The target is a cupin from Flavobacteriaceae.

Target sequence: MSQNSSNQLFFLADEMQWEIASTGVLRQLTGFDDRVMMVNVRFKEGAIGPMHKHTHTQLTYVAEGKFEVTIESDTCVLKKGDSFQVPSNSLHGVLCIEEGILIDVFSPMRADFIK

Starting nanobody, numbered sequentially along the chain: EVQLVESGGGLVQPGGSLRLSCAASGFTFSKYPMSWVRQAPGKGLEWIGRIYSSGDTSYNPSLKSLVTISRDNSKNTLYLQMNSLRAEDTATYYCARINLYRPDGFEIWGQGTTVTVSS

The two are predicted to dock like this:
């Protein structure tokens, strides 16, 4: 019987694993299917989420901390409770000012995050 | 061309204070986060801190009580204020522009400025 992660409905924070995404940045997949994926991303103070782009539309919520977010030529400082939208193929990156957590939602799913 | 020129180093007594400057040219200074790093003799690079384009700062926790980073965008100048200096703070100090496309990127420009804390 193959492992079936698509049947999981609840994702308990103390039972999920963190992966290294880059220096000072950890990633934790939560629920997903082909149409949507949610990912928790933890940043240490000073960590860089490098400028990049992808076809997936992204919505991000700042769960904790403070971030300087750049989308194309626009830059804004966001804190707990704030959010941003990344349209498909838009260049974006984040600088972590105060240690925190971003909740990223992608549509469609980031298949590159699945092993 | 992009240039960063550090100045203000010199000999200082233990317990003293010093302000270093970094003059920037060749780019729109106000749009870039900037860092200070240092290298003590025979040691690797040590990150001191960063100032964001917003004016917010992040510091190496071990140095946070000793340093303050500021910027004056009208003068294209980055500053490092150091207080309560100790012999272990003897190093060459560099300012750097952060590479937004690579994690952990330190950009070191120019030759640095040397601070010697007399024993």
């Amino acid at each position: 019987m193959s492992q079936n992660s698509s049947n999981q409905l609840f994702f308990l924070a103390d039972e999920m694993q963190w992966e290294i995404a880059s220096t000072g940045v950890l990633r934790q997949l939560t629920g997903f299917d082909d149409r949507v994926m949610m990912v928790n991303v933890r940043f240490k103070e000073g960590a860089i989420g490098p400028m990049h782009k992808h076809t997936h539309t992204q919505l991000t919520y700042v769960a904790e901390g403070k971030f300087e977010v750049t989308i194309e030529s626009d830059t804004c400082v966001l804190k707990k409770g704030d959010s941003f939208q990344v349209p498909s193929n838009s260049l974006h990156g984040v600088l972590c000012i105060e240690e925190g957590i971003l909740i990223d939602v992608f549509s469609p799913m980031r298949a590159d995050f699945i092993k | 061309e992009v240039q960063l020129v550090e100045s203000g180093g010199g000999l200082v007594q233990p317990g003293g204070s010093l302000r270093l400057s970094c003059a920037a040219s060749g780019f729109t200074f106000s749009k870039y986060p900037m860092s200070w790093v240092r290298q003590a003799p025979g040691k690797g690079l040590e990150w001191i801190g960063r100032i964001y384009s917003s004016g917010d700062t992040s510091y190496n926790p071990s140095l946070k009580s000793l340093v303050t980073i500021s910027r004056d965008n009208s003068k294209n100048t980055l500053y490092l204020q150091m207080n309560s200096l100790r012999a272990e703070d003897t190093a060459t100090y560099y300012c750097a522009r952060i590479n937004l496309y690579r994690p952990d990127g330190f950009e070191i420009w120019g030759q640095g400025t040397t601070v010697t804390v007399s024993s």

All structures and changes in binding described here are computational predictions, not experimental observations.

The first step changes serine 53 to isoleucine on the binder: predicted binding is up against the starting design. In CDR2, Ser53 hydrogen-bonds to target Glu68. Ile53 bonds to that residue through its backbone and rests against target Glu68 and Thr75. The added packing probably outweighs the loss of a hydrogen bond from binder Ser58 to the backbone of target Ile97. This variant becomes the parent, on which further edits are made.

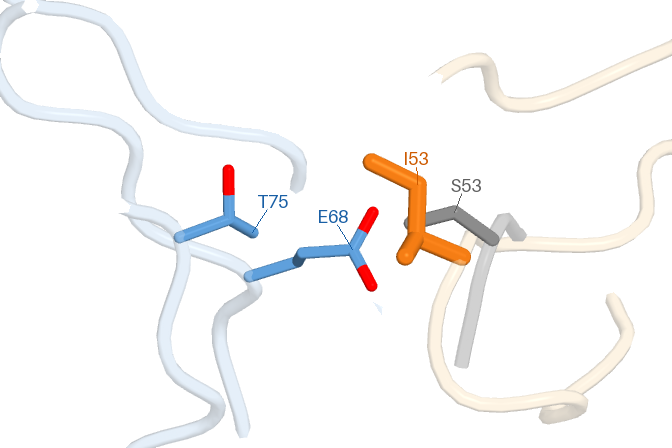
Serine 53 to isoleucine, with the old side chain in gray, the new one in orange, and target Glu68 and Thr75 in blue. Throughout, dashed lines are the polar contacts of just the one model drawn; the text goes by what most predictions agree on, which may be fewer bonds.

With tyrosine 52 to lysine and isoleucine 53 to valine, predicted binding worsens sharply. In the parent's CDR2, Tyr52 lies across target Glu68, Leu95, Cys96 and Ile97 and hydrogen-bonds to the Cys96 backbone. The variant cannot be placed reliably on the target. A flexible, charged lysine is probably a poor substitute for the ring, though the shorter valine may also contribute.

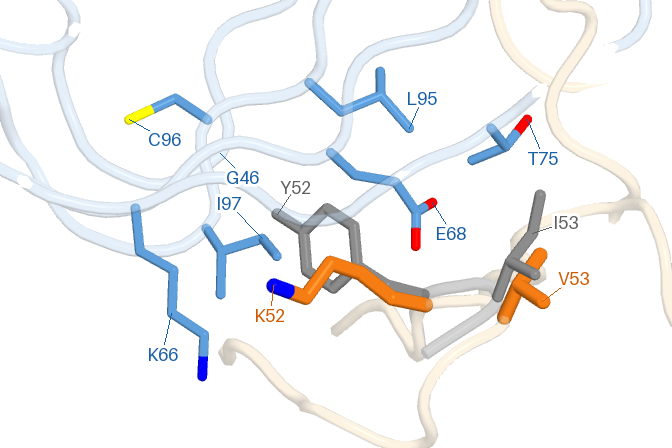
Tyrosine 52 to lysine and isoleucine 53 to valine, overlaid on the parent's pose near target Glu68, Thr75 and Leu95.

Changing tyrosine 52 to aspartate and leucine 100 to threonine is expected to leave a much weaker binder. In CDR3, the parent's Leu100 touches target Leu95 and pairs backbone to backbone with target Met51. No dependable complex emerges. Both edits remove hydrophobic bulk around Leu95, and the aspartate may also repel target Glu68.

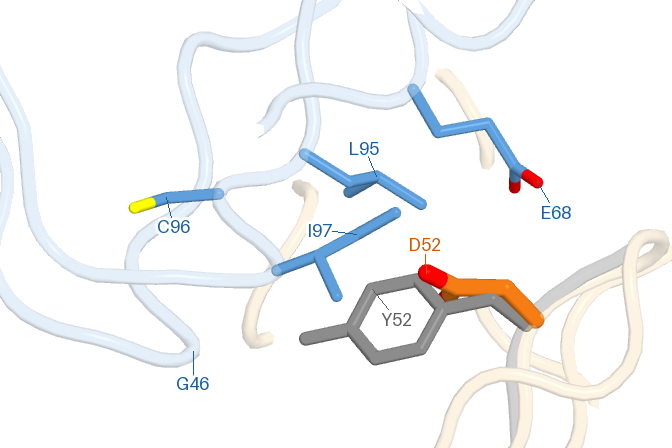
Tyrosine 52 to aspartate, overlaid on the parent's pose near target Glu68, Leu95 and Ile97.

As far as predicted binding goes, isoleucine 53 to glutamate with arginine 102 to isoleucine is highly detrimental. Binder Arg102 only grazes target Ile48 and Pro50, whereas binder Ile53 sits against target Glu68. Repulsion between the two glutamates is a plausible cause, but the variant's placement is too uncertain to show it.

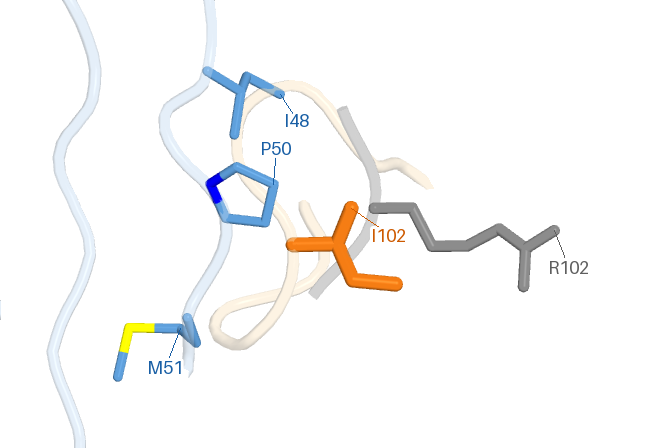
Arginine 102 to isoleucine, overlaid on the parent's pose near target Ile48, Pro50 and Met51.

Serine 54 to asparagine on the binder: modelled binding is down against the parent. Asn54 reaches target Val77 but gives up the backbone hydrogen bond that Ser54 makes to target Glu68. Elsewhere, binder Ile98 meets target Leu95 and binder Pro103 leaves target Pro50. The new contacts apparently do not make up for the lost ones.

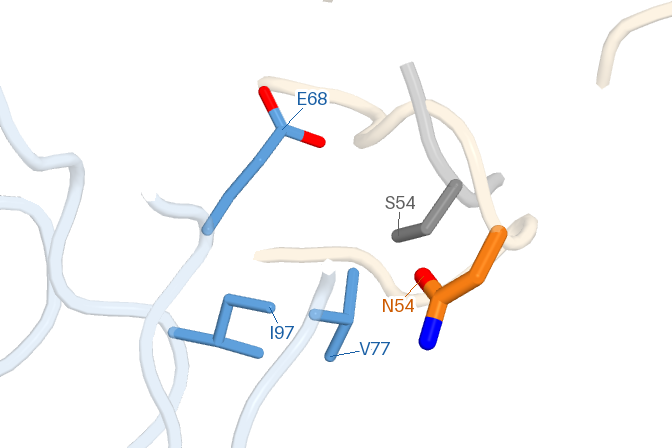
Serine 54 to asparagine, with target Glu68, Val77 and Ile97.

With serine 54 to glycine, computed binding worsens. The backbone hydrogen bond to target Glu68 survives, so the contacts do not explain the decline. One possibility is that glycine loosens CDR2, making its bound shape more costly to hold.

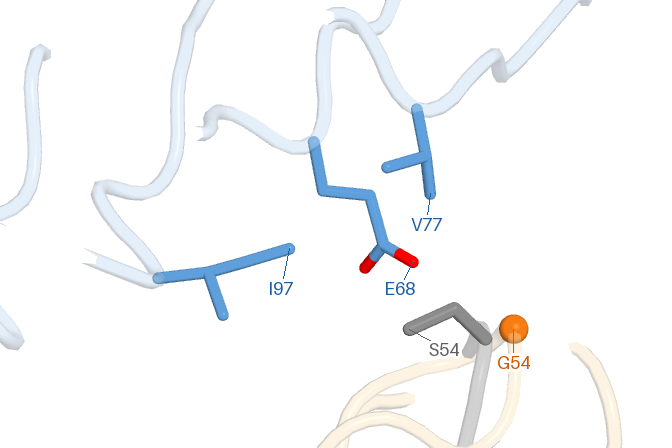
Serine 54 to glycine, with target Glu68, Val77 and Ile97.

Changing proline 103 to isoleucine is predicted to leave about as good a binder. Either side chain in this CDR3 position leans on target Pro50, which suggests that the proline ring is dispensable. Binder Ser58 regains its bond to the target Ile97 backbone, while binder Tyr101 loses touch with target Leu91. The edit is not carried forward.

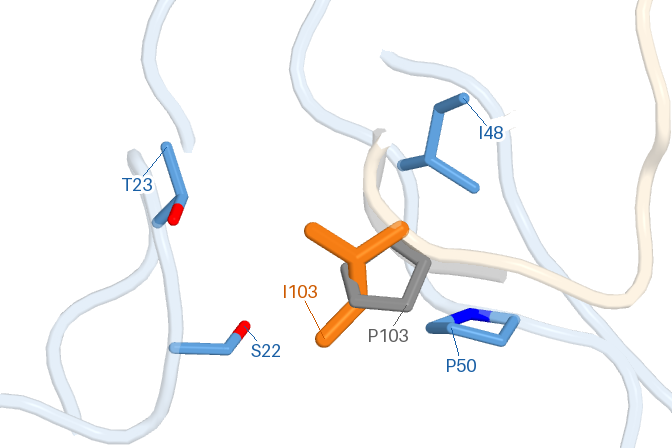
Proline 103 to isoleucine, with target Ser22, Thr23, Ile48 and Pro50.

For modelled binding, tyrosine 52 to histidine with proline 103 to histidine is roughly neutral. His52 still covers target Glu68, Leu95 and Ile97 but loses the bond to the target Cys96 backbone. Binder Arg50 now bonds to that backbone and touches target Leu95, and binder Trp47 meets target Gly46. His103 stays against target Pro50 and adds a hydrogen bond to target Ser22. These gains may offset the smaller ring at 52. The parent is retained.

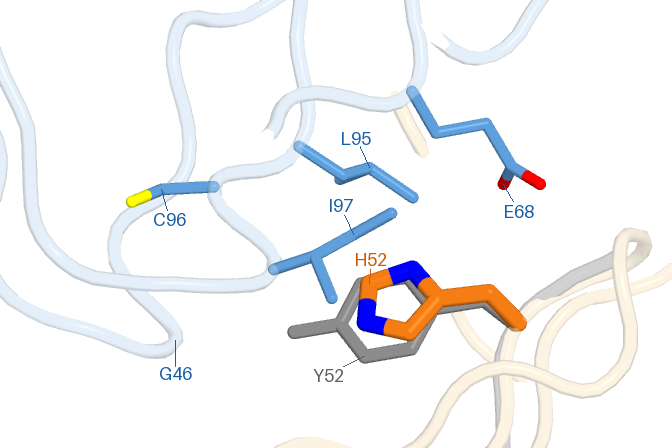
Tyrosine 52 to histidine, with target Glu68, Leu95, Cys96 and Ile97.

Leucine 100 to isoleucine and tyrosine 101 to leucine on the binder: predicted binding is far down against the parent. Ile100 keeps the backbone pairing with target Met51 and lies against target Met51 and Leu95. Where Tyr101 covers target Met51 and Leu91, however, Leu101 only brushes target Pro50 and Met51. Losing the broad aromatic face is a likely cause, although this step does not separate the two edits.

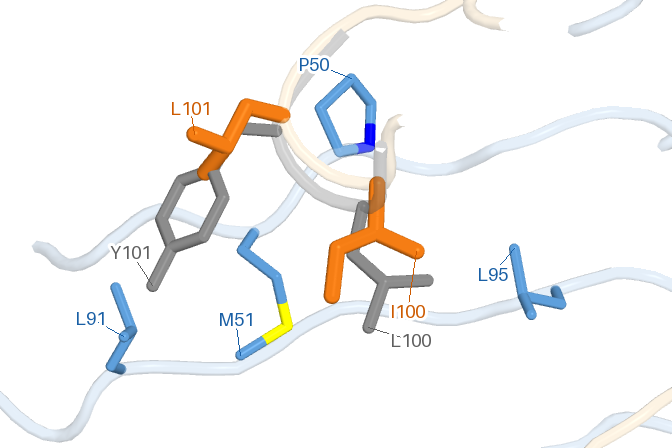
Leucine 100 to isoleucine and tyrosine 101 to leucine, with target Pro50, Met51, Leu91 and Leu95.

With arginine 102 to histidine, predicted binding holds. The arginine skims target Ile48 and Pro50, and the histidine skims only Ile48. This CDR3 side chain seems to contribute little in either form, and the parent keeps its arginine.

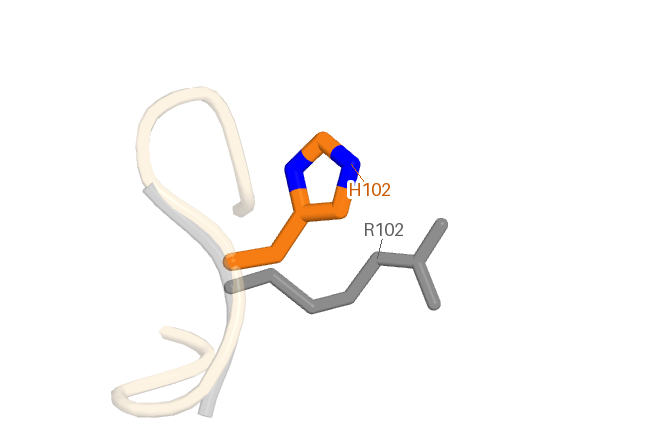
Arginine 102 to histidine, with no target residue near enough to be drawn.

Changing tyrosine 52 to methionine and aspartate 56 to arginine is expected to give a far weaker binder. In the parent's CDR2, Asp56 forms a salt bridge with target Lys66 and touches target Ile97. The variant has no trustworthy bound arrangement. Arginine would put a positive charge beside that lysine while methionine removes the ring at 52, and either could be responsible.

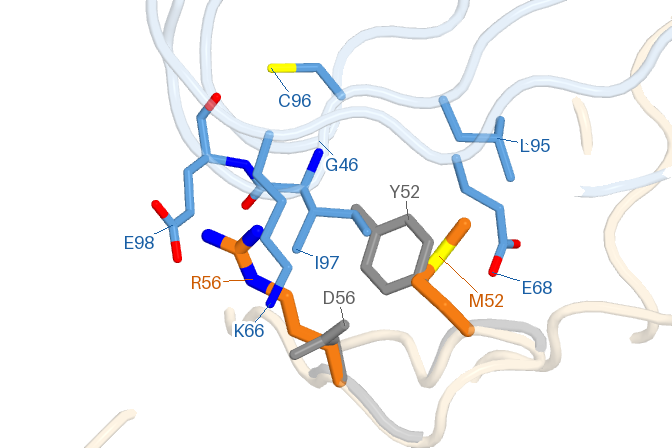
Tyrosine 52 to methionine and aspartate 56 to arginine, overlaid on the parent's pose near target Lys66, Glu68 and Ile97.

As far as computed binding goes, arginine 50 to histidine with tyrosine 52 to lysine is strongly detrimental. The parent's Arg50 lies against target Gly46 and hydrogen-bonds to its backbone. Histidine may be too short to do the same, and lysine lacks the flat surface of tyrosine. Without a reliable structure for the variant, both explanations remain tentative.

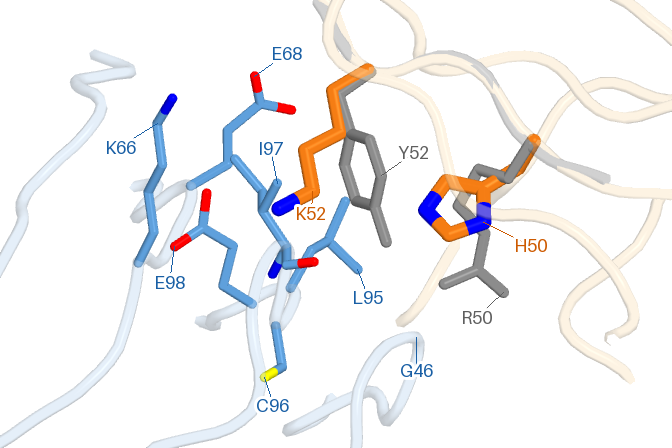
Arginine 50 to histidine and tyrosine 52 to lysine, overlaid on the parent's pose near target Gly46, Leu95 and Cys96.

Isoleucine 53 to phenylalanine on the binder: modelled binding is down against the parent. Phe53 makes the same contacts with target Glu68 and Thr75, and binder Ser58 and Tyr59 gain hydrogen bonds to target Ile97 and Glu45, respectively. Nothing in these contacts accounts for the drop. A compact, branched side chain may simply fit better.

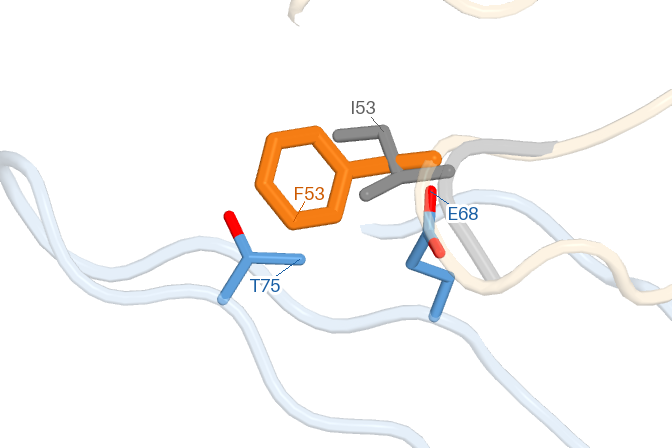
Isoleucine 53 to phenylalanine, with target Glu68 and Thr75.

With serine 58 to aspartate, predicted binding worsens greatly. In CDR2, Ser58 hydrogen-bonds to Glu45 in a target loop. Asp58 loses that bond and places its own carboxylate close to the glutamate, so charge repulsion is the likely cause.

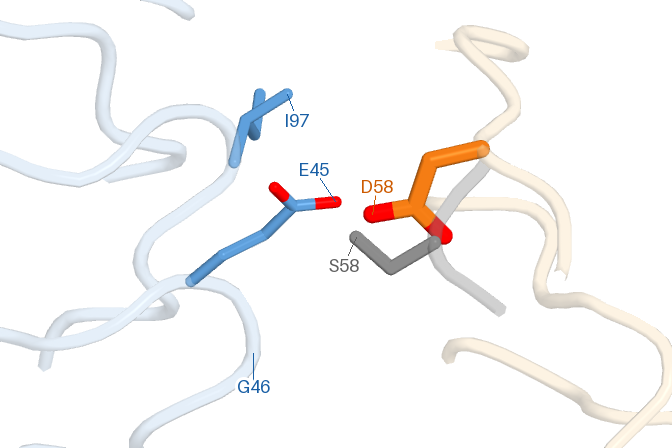
Serine 58 to aspartate, with target Glu45, Gly46 and Ile97.

Changing leucine 100 to aspartate and tyrosine 101 to phenylalanine is predicted to leave a much weaker binder. The parent's pair meets a hydrophobic patch of target Met51, Leu91 and Leu95, and the variant finds no convincing position on the target. Since phenylalanine preserves the ring, the cost of burying a charged aspartate is the likelier explanation, though neither edit is tested alone.

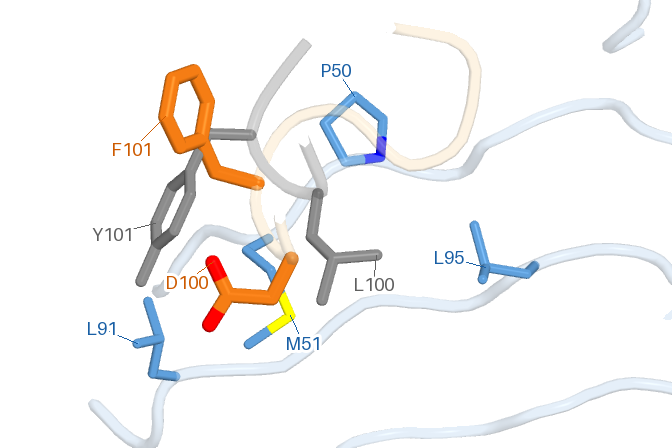
Leucine 100 to aspartate and tyrosine 101 to phenylalanine, overlaid on the parent's pose near target Met51, Leu91 and Leu95.

For computed binding, serine 58 to glutamate is severely detrimental. The hydroxyl that suits target Glu45 gives way to a longer acidic side chain, and the complex can no longer be modelled with confidence. Both acids fare badly here as single edits, which supports repulsion from Glu45.

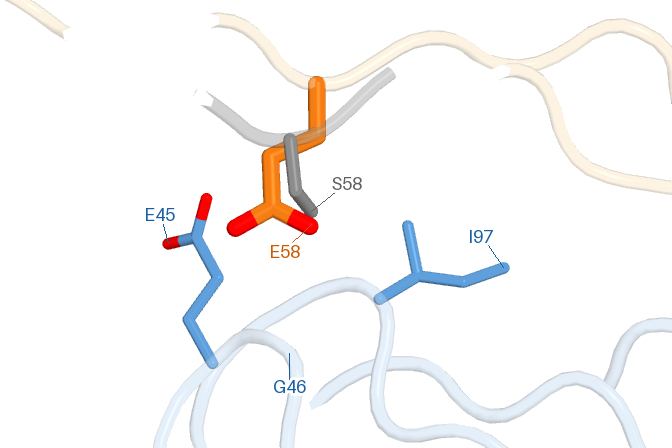
Serine 58 to glutamate, with target Glu45, Gly46 and Ile97.

Isoleucine 53 to glutamine and aspartate 56 to valine on the binder: predicted binding is far below the parent's. Valine cannot form the salt bridge to target Lys66, and glutamine puts a polar, flexible chain where isoleucine fits against target Glu68 and Thr75. Either loss could matter, and how the variant would sit is unclear.

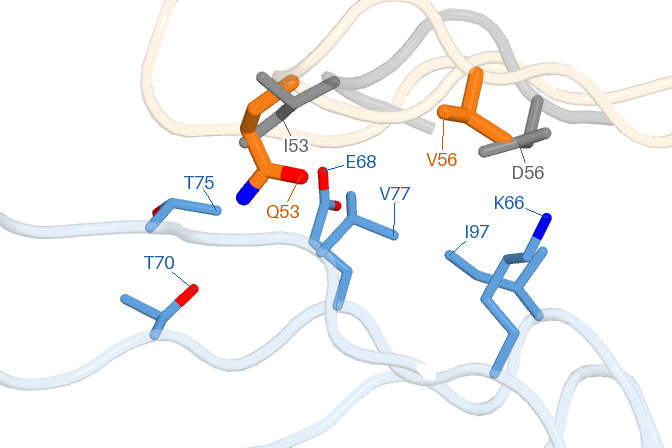
Isoleucine 53 to glutamine and aspartate 56 to valine, with target Lys66, Glu68, Thr75 and Ile97.

With tyrosine 52 to methionine and leucine 100 to isoleucine, modelled binding worsens steeply. Met52 still reaches target Glu68, Leu95 and Ile97 but loses both the packing and the hydrogen bond at target Cys96. Binder Ile53 also stops resting against Glu68. A poorer CDR2 fit may be the cause. Ile100 retains the leucine's contacts, yet it remains suspect because both variants carrying it rank far lower.

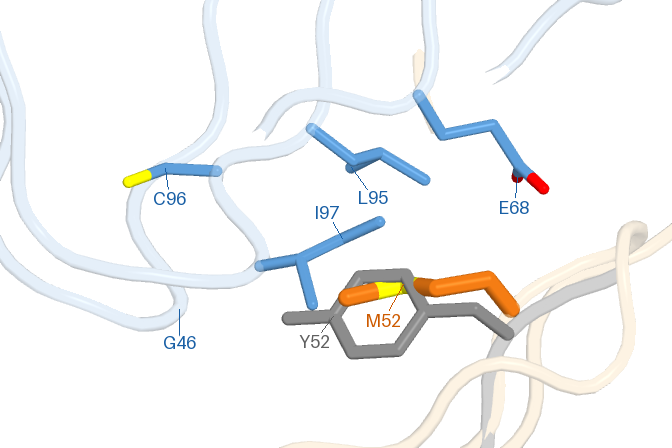
Tyrosine 52 to methionine, with target Glu68, Leu95, Cys96 and Ile97.

Changing serine 54 to leucine and threonine 57 to arginine is predicted to leave a much stronger binder. Leu54 preserves the backbone hydrogen bond to target Glu68 and adds packing along the target strand at Thr75, Cys76 and Val77. Neither threonine nor arginine at 57 makes a lasting target contact. The leucine's nonpolar surface is therefore the more evident explanation, but an indirect contribution from the arginine cannot be excluded. Both edits are kept.

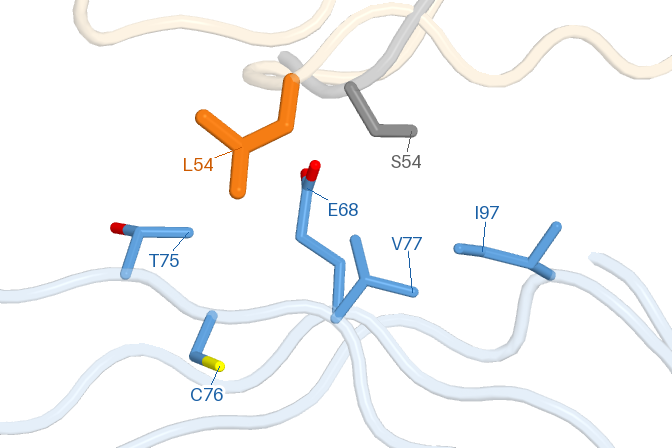
Serine 54 to leucine, with target Glu68, Thr75, Cys76 and Val77.

The highest-ranked variant in the series carries Ile53, Leu54 and Arg57. Its predicted binding is far better than the starting design's, and its interface is modelled with confidence.

Final sequence: EVQLVESGGGLVQPGGSLRLSCAASGFTFSKYPMSWVRQAPGKGLEWIGRIYILGDRSYNPSLKSLVTISRDNSKNTLYLQMNSLRAEDTATYYCARINLYRPDGFEIWGQGTTVTVSS

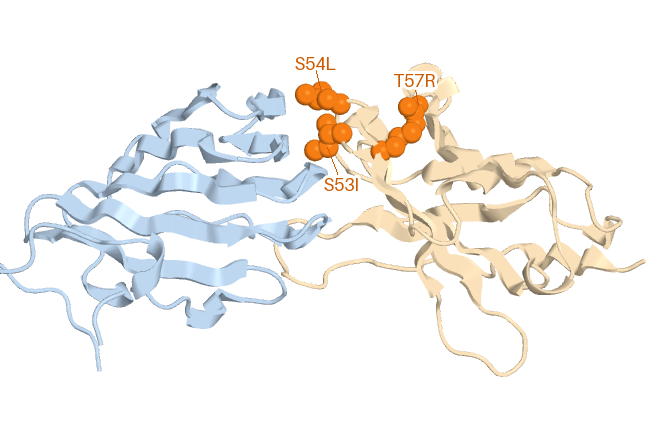
The whole final complex, with the target in pale blue, the binder in pale orange, and side chains that differ from the start as orange spheres.

The predictions favor a binder whose CDR2 covers the target strands around Glu68, Thr75 to Val77, and Leu95 to Ile97. Binder position 52 appears to want a ring: tyrosine serves, and histidine is tolerated alongside His103. Position 53 does better with isoleucine than with serine or phenylalanine. At 54, the favored choice is leucine, tested only with Arg57, which adds hydrophobic contact while keeping the backbone bond to target Glu68. Around this core, the best design keeps polar partners: binder Arg50 for the target Gly46 backbone, Asp56 for target Lys66, and a small, neutral Ser58 for target Glu45.

In CDR3, the predictions favor keeping Leu100 and Tyr101 against target Met51, Leu91 and Leu95, while binder positions 102 and 103 allow some variation. The clearest things to avoid are an acid at 58 and, less severely, glycine or asparagine at 54 and phenylalanine at 53. Paired edits also argue, with less certainty, against removing the ring at 52, placing glutamate or glutamine at 53, giving up the acid at 56, or making position 100 polar.